The target is a dinitrogenase iron-molybdenum cofactor biosynthesis domain-containing protein from the FCB group, and the chain used here may be only one domain of it: MENKMEKVLYAVPAIGGKLSPHFGHSENFVIVETENNVITKQYSLDPPEHVPGAYPSFLAGKGVNFVIAGGMGQRAVDIFTQNGITVIIGADSIEPNILVKAHLDNLLETGNNSCDSEHHGHEGDHEHHHHN
The binder is a nanobody, and this is the starting design, numbered like the target straight along the chain: QVQLVESGGGLVQAGASLRLSCAASGSALSFGKYLMGWYRQAPGKQRELVAAIFSGRDSINYADSVKGRFTISRDRAKNMVYLQMNSLKPEDTAVYYCNFYSRPGGRPVNSWGQGTQVTVSS

In its modelled pose, the starting nanobody sits across a target helix carrying Ile98, Lys101, Ala102 and Asp105, and reaches a neighbouring strand and nearby loops. From CDR1, the binder's Leu35 rests on Lys101. In CDR2, Phe54 covers Asp105 and Leu107, Ser59 hydrogen-bonds to Asp105, and Asn61 hydrogen-bonds to the backbone of Ile39. In CDR3, Tyr101 hydrogen-bonds to Asp92 and lies against several greasy residues, while Arg103 forms a salt bridge with Asp92. Framework residues Tyr39 and Trp112 both touch Ile98. All the structures here are computer models, and each variant is judged from its model, not from a laboratory measurement.

Should L35D in CDR1, combined with R103M and N110H in CDR3, be considered a gain-of-binding variant? No, it is predicted to lose a great deal of binding, so the starting design remains the running best. There, the binder's Leu35 touches Lys101, Arg103 pairs with Asp92, and Asn110 rests on Ile94. The variant's model settles on no reliable pose, so its new contacts can't be read. One likely factor is that Met103 has no charge to offer Asp92, but the three mutations come together.

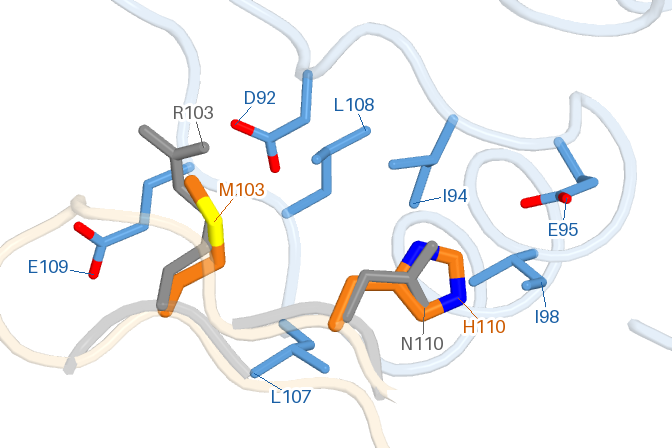
R103M and N110H laid onto the earlier pose, with the old side chains gray, the new ones orange and target residues, including Asp92, Ile94 and Glu95, blue. These views use one predicted model apiece and draw its polar contacts as dashes; the text goes by what most predictions agree on, which may be fewer bonds.

Would you keep the variant joining Y34L in CDR1 to Y101M in CDR3, or drop it? Drop it; predicted binding suffers badly. In the running best, the binder's Tyr34 only grazes Leu107, whereas Tyr101 bonds to Asp92 and lies against Ile94, Ile98, Ala102 and Leu107. With both changed, the model gives no trustworthy pose. Perhaps Met101 falls short because its side chain can't replace the tyrosine's hydrogen bond.

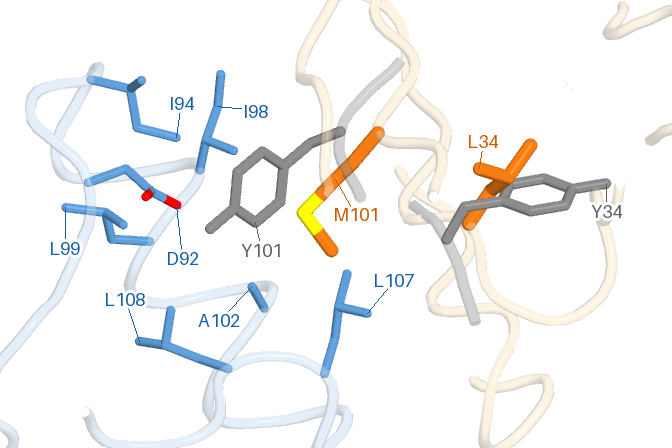
Y101M and Y34L laid onto the earlier pose, with Asp92, Ile94, Ile98, Ala102 and Leu107 among the target residues drawn.

Would a variant with A52T and S59T in CDR2 and R103L in CDR3 bind the target less well than the running best? Yes, far less well, by prediction. Before the change, the binder's Ala52 hardly reaches Lys101, Ser59 hydrogen-bonds to Asp105, and Arg103 holds its salt bridge with Asp92. Afterward, no dependable placement emerges. Leu103 can't form that salt bridge, which may contribute, though the threonines can't be ruled out.

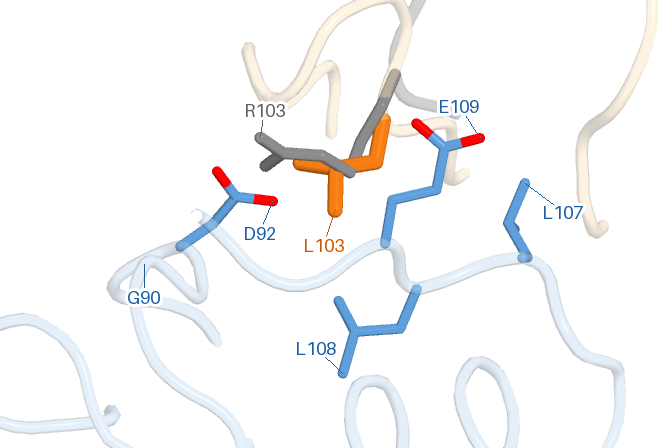
R103L laid onto the earlier pose, with Gly90, Asp92, Leu107, Leu108 and Glu109 of the target drawn.

Should F54N in CDR2 be considered a gain-of-binding variant? Yes, it is predicted to gain binding, and it becomes the running best. The binder's Phe54 covers Asp105 and Leu107; Asn54 makes only light contact with them. Elsewhere, the binder's Leu49 gains contact with Ile39, while Tyr101 gives up Leu107. The gain comes despite a smaller contact at position 54, so perhaps a polar side chain simply suits the neighbourhood of charged Asp105 better than a large greasy ring.

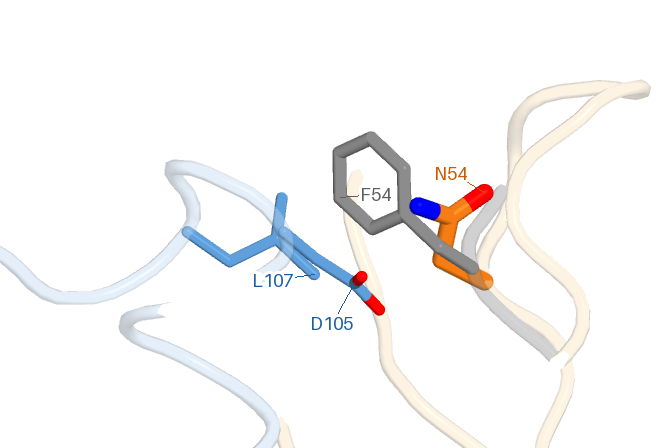
F54N beside the target's Asp105 and Leu107.

Would you keep the variant pairing F31S in CDR1 with R57G in CDR2, or drop it? Keep it; predicted binding improves, and this pair joins the running best. Neither position has a steady target contact before or after, so the mutations' own contacts don't explain the gain. Other parts of the binder do shift: Leu35 now also touches Asp105 and Leu107, and Arg47 forms a salt bridge with Glu95, while Asn110 loses a hydrogen bond to that same glutamate. Which mutation matters is unresolved.

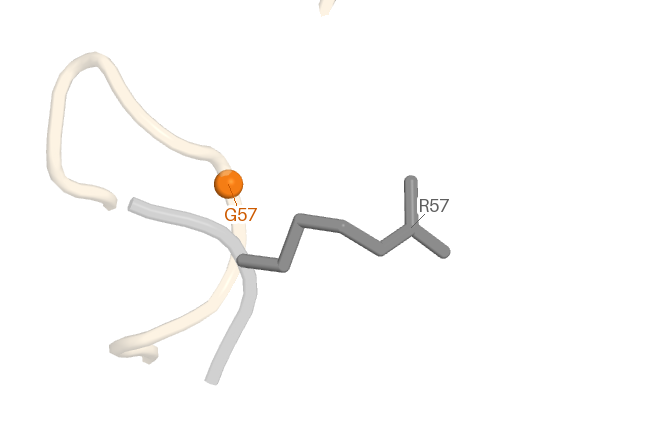
R57G, with the old binder laid onto the new pose and no target residue close enough to be drawn.

Would the Y101P variant, changed only in CDR3, bind the target less well than the running best? Yes, far less well, according to the model. The binder's Tyr101 hydrogen-bonds to Asp92 and rests on Ile94, Ile98 and Ala102. With Pro101, no reliable pose appears. As this mutation stands alone, the loss belongs to it, plausibly because proline has neither the aromatic ring nor the hydroxyl.

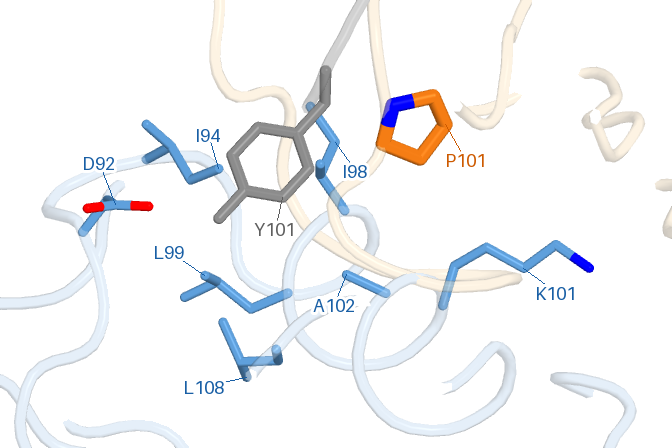
Y101P laid onto the earlier pose, with Asp92, Ile94, Ile98, Lys101 and Ala102 among the target residues drawn.

Should S59K in CDR2 with Y101L in CDR3 be considered a gain-of-binding variant? No, it is expected to lose much of its binding. In the running best, the binder's Ser59 hydrogen-bonds to Lys101 and Asp105, and Tyr101 fills its place by Asp92 and the greasy patch. The variant finds no confident placement. Leu101 is greasy but can't hydrogen-bond through its side chain, which may be part of the problem; Lys59 could matter too.

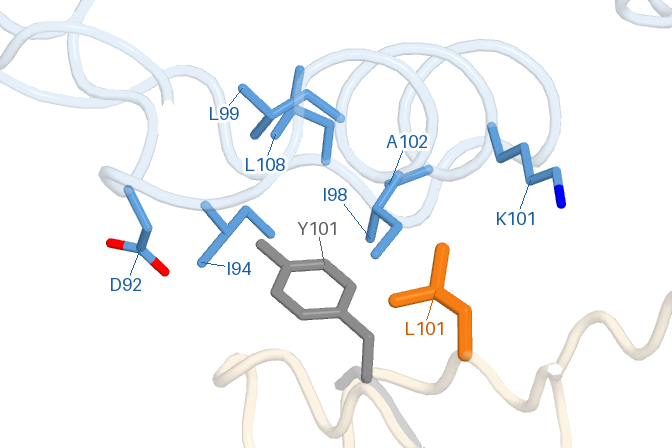
Y101L, with Asp92, Ile94, Ile98 and Ala102 among the target residues drawn.

Would you keep the variant carrying I60K and N61L in CDR2 plus Y101K in CDR3, or drop it? Drop it; predicted binding suffers heavily. The binder's Ile60 just brushes the target's Lys101, but Asn61 bonds to the backbone of Ile39 and rests on both Ile39 and Lys101, and Tyr101 holds its usual contacts. None of the replacements can be placed with confidence. Leu61 has no polar group to keep the bond to Ile39, one possible reason among three mutations.

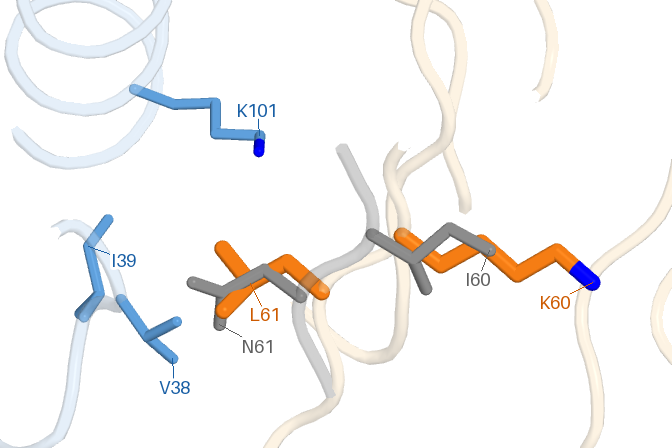
N61L and I60K laid onto the earlier pose, with the target's Val38, Ile39 and Lys101 drawn.

Would a variant with N61Y in CDR2 and Y101W in CDR3 bind the target less well than the running best? Yes, far less well, in the prediction, even though its new contacts can be seen. The binder's Tyr61 still touches Ile39 and Lys101 but trades the bond to Ile39's backbone for one to Asn97. Trp101 keeps Asp92, Ile94 and Ala102 but loses Ile98. The binder's Arg47 also comes near Lys18, a like charge that may be unfavourable. The two mutations can't be separated.

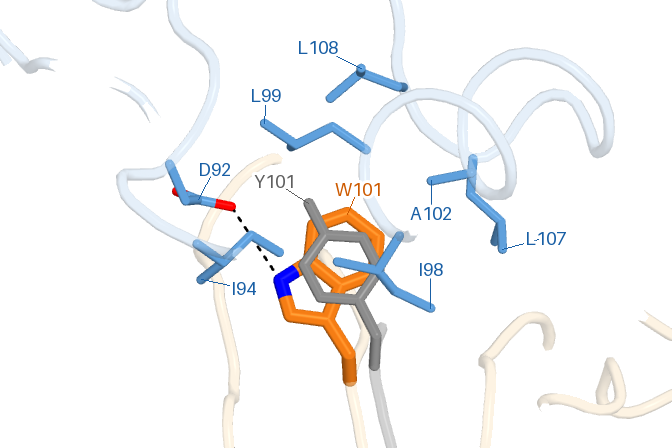
Y101W, with Asp92, Ile94, Ile98, Ala102 and Leu107 among the target residues drawn.

Should N54D with I60T, both in CDR2, be considered a gain-of-binding variant? No, it is predicted to lose binding. The binder's Asn54 lightly touches Asp105; Asp54 puts a second negative charge beside it, and their repulsion probably hurts. Thr60 makes only faint contact with Val38 and Lys101, much as Ile60 did with Lys101, and Leu35 loses its hold on Asp105. The effect of I60T alone remains unknown.

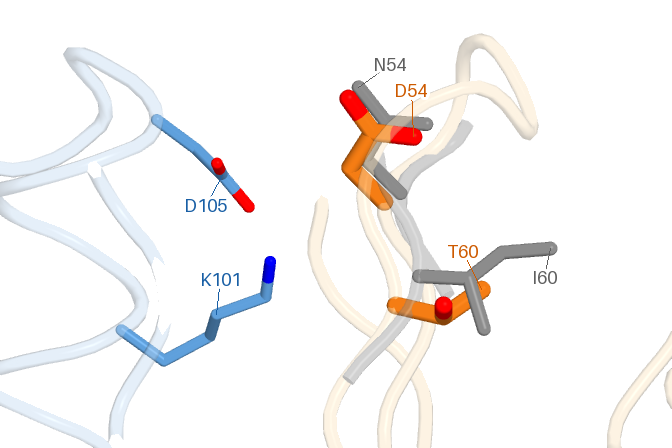
N54D and I60T, with the target's Lys101 and Asp105 drawn.

Would you keep the L35W variant, a single change in CDR1, or drop it? Drop it; predicted binding suffers greatly. In the running best, the binder's Leu35 nestles against Lys101, Ala102, Asp105 and Leu107. Trp35 leaves the model without a dependable pose. Both side chains are greasy, so the much larger size of tryptophan is the likelier difficulty.

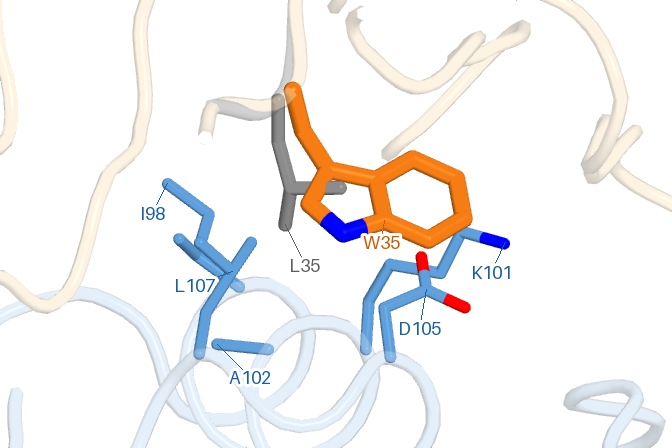
L35W laid onto the earlier pose, with Ile98, Lys101, Ala102, Asp105 and Leu107 of the target drawn.

Would a variant with K33L in CDR1 and N61K in CDR2 bind the target less well than the running best? Yes, far less well, as modelled. The binder's Lys33 rests on Leu107, and Asn61 bonds to Ile39's backbone while touching the target's Lys101. No firm pose survives the pair. Lys61 would bring a positive charge toward Lys101, which may be unwelcome, but K33L could share the blame.

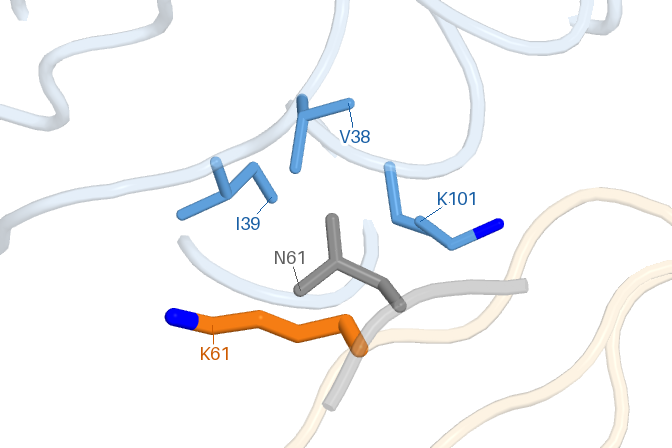
N61K, with the target's Val38, Ile39 and Lys101 drawn.

Should Y34I in CDR1 plus N110D in CDR3 be considered a gain-of-binding variant? No, it is predicted to lose binding. The binder's Ile34 grazes Leu107 as Tyr34 did, and Asp110 stays on Ile94 as Asn110 did. Lys33 gains a bond to the backbone of Asn106, yet Leu35 loses Asp105 and Leu107. A negative charge at 110, with Glu95 nearby, may be a poor match, though the pair leaves this open.

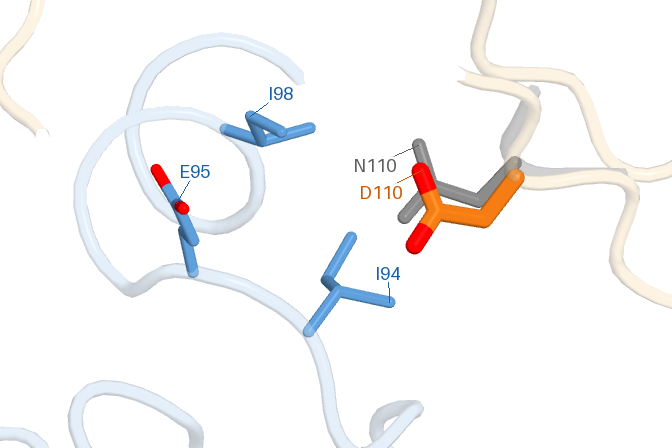
N110D, with the target's Ile94, Glu95 and Ile98 drawn.

Would you keep the variant with L35T in CDR1, N61A in CDR2 and N110Y in CDR3, or drop it? Drop it; predicted binding suffers. The binder's Thr35 keeps only Leu107 of Leu35's four partners. Ala61 still touches Lys101 but loses Ile39 and the bond to its backbone. Tyr110 stays on Ile94 and adds a hydrogen bond to Glu95, while Arg47's salt bridge with Glu95 disappears. The smaller side chains at 35 and 61 probably cost more than Tyr110 brings.

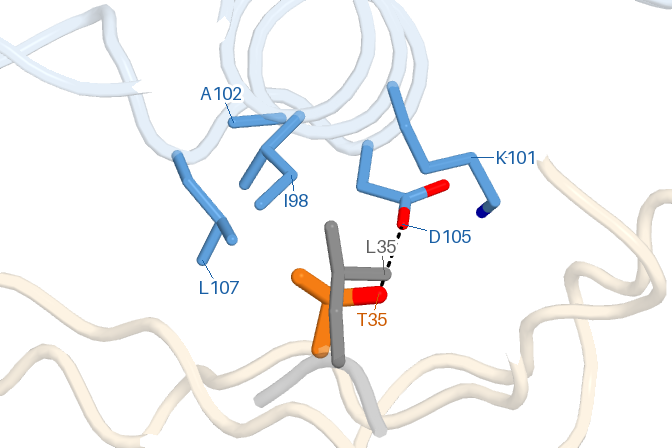
L35T, with the target's Ile98, Lys101, Ala102, Asp105 and Leu107 drawn.

Would a variant with Y34F in CDR1 and Y101L in CDR3 bind the target less well than the running best? Yes, far less well, by prediction. The binder's Tyr34 scarcely meets Leu107, while Tyr101 bonds to Asp92 and covers Ile94, Ile98 and Ala102. The variant reaches no reliable pose. Losing the hydrogen-bonding ring at 101 is a plausible cause, though Y34F is present too.

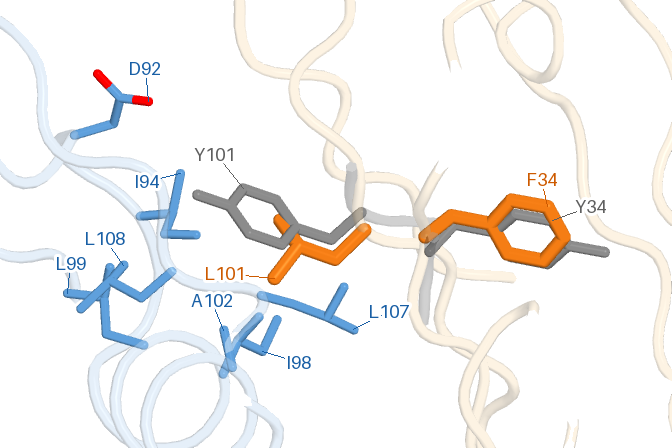
Y101L and Y34F, with Asp92, Ile94, Ile98, Ala102 and Leu107 among the target residues drawn.

Should N61L in CDR2 with R103I in CDR3 be considered a gain-of-binding variant? No, a large loss of binding is predicted. The binder's Asn61 bonds to Ile39's backbone, and Arg103 pairs with Asp92 while resting on Leu108. The model can't place the variant confidently. Both replacements are purely greasy, so neither can keep its polar partnership, which may explain the loss.

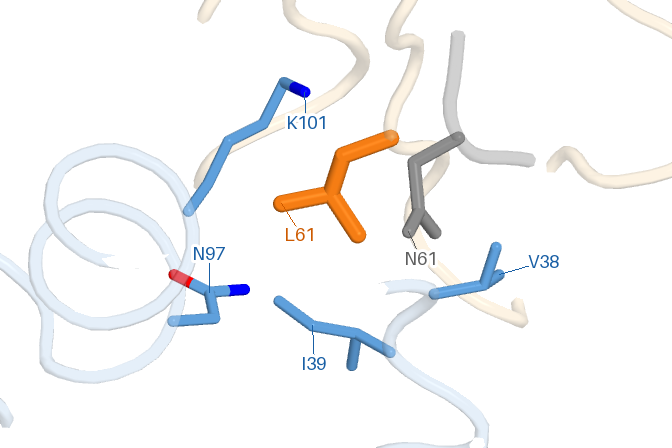
N61L, with the target's Val38, Ile39, Asn97 and Lys101 drawn.

Would you keep the variant combining A52L in CDR2 with S102A and P108G in CDR3, or drop it? Keep it; predicted binding improves, and all three mutations enter the running best. The binder's Leu52 now rests firmly on Lys101, which Ala52 hardly reached. Ala102 brushes Leu107, where Ser102 had no steady contact, and Gly108 keeps only a trace of Pro108's contact with Asp92. Leu52's larger greasy surface may help, but no variant separates the three.

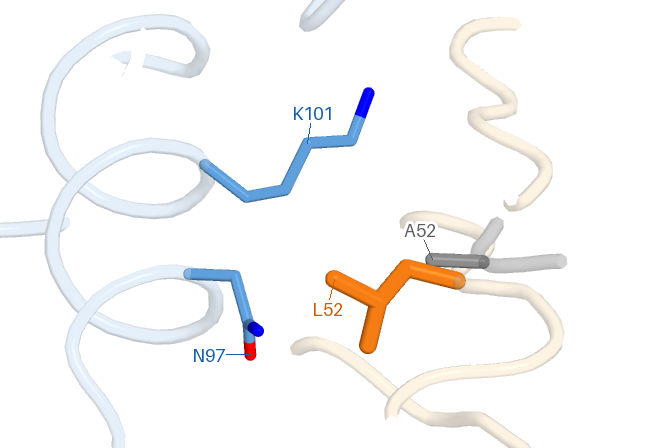
A52L, with the target's Asn97 and Lys101 drawn.

Would a variant with L52M in CDR2 and N110V in CDR3 bind the target less well than the running best? No, it is predicted to bind better, and it replaces the running best. The binder's Met52 keeps Lys101 and adds Ile98, while Val110 stays on Ile94 as Asn110 did. Greasy side chains facing these isoleucines probably suit them, though the two mutations share the credit.

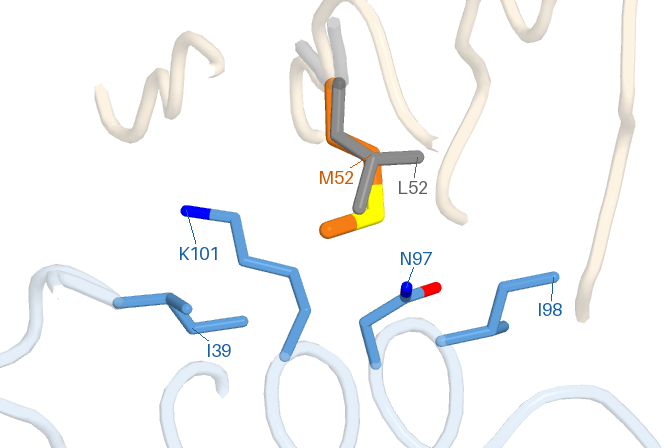
L52M, with the target's Ile39, Asn97, Ile98 and Lys101 drawn.

That last variant is the best design overall, predicted to bind far better than the starting one: QVQLVESGGGLVQAGASLRLSCAASGSALSSGKYLMGWYRQAPGKQRELVAMINSGGDSINYADSVKGRFTISRDRAKNMVYLQMNSLKPEDTAVYYCNFYARPGGRGVVSWGQGTQVTVSS

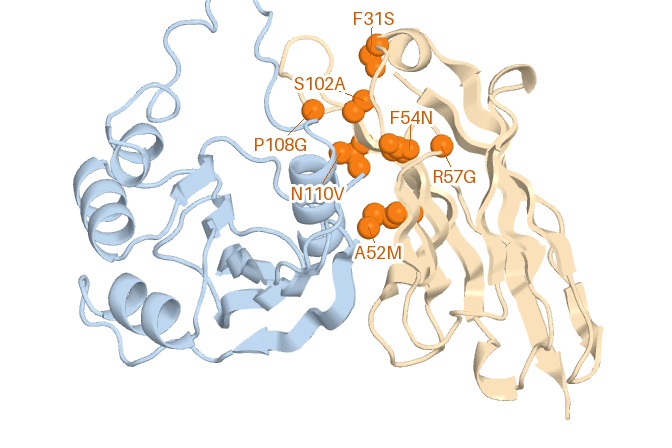
The whole final complex, with the target pale blue, the binder pale orange and the side chains that differ from the start shown as orange spheres.

What does this target want from a binder? The predictions favor keeping Tyr101, whose ring covers Ile94, Ile98 and Ala102 while it bonds to Asp92. Every replacement tried there fares far worse, and proline does so alone. They also favor a positive charge at 103 to pair with Asp92, and Asn61 to bond with Ile39's backbone; changes at both always lose, but always in company. Position 35 wants a greasy side chain of leucine's size: tryptophan alone fails, while aspartate and threonine lose alongside other mutations.

Near Asp105, the predictions favor a small, neutral, polar residue at 54 over phenylalanine, and advise against aspartate. A longer greasy side chain at 52, reaching Lys101 and Ile98, and valine at 110, against Ile94, both appear in improved variants, though neither is tested alone. Arg47, paired with Glu95, and Trp112, resting on Glu95 and Ile98, complete the final interface and are never mutated. Above all, avoid trading the polar partners of Asp92 and Ile39's backbone for merely greasy ones. Whether the final design really binds remains unknown.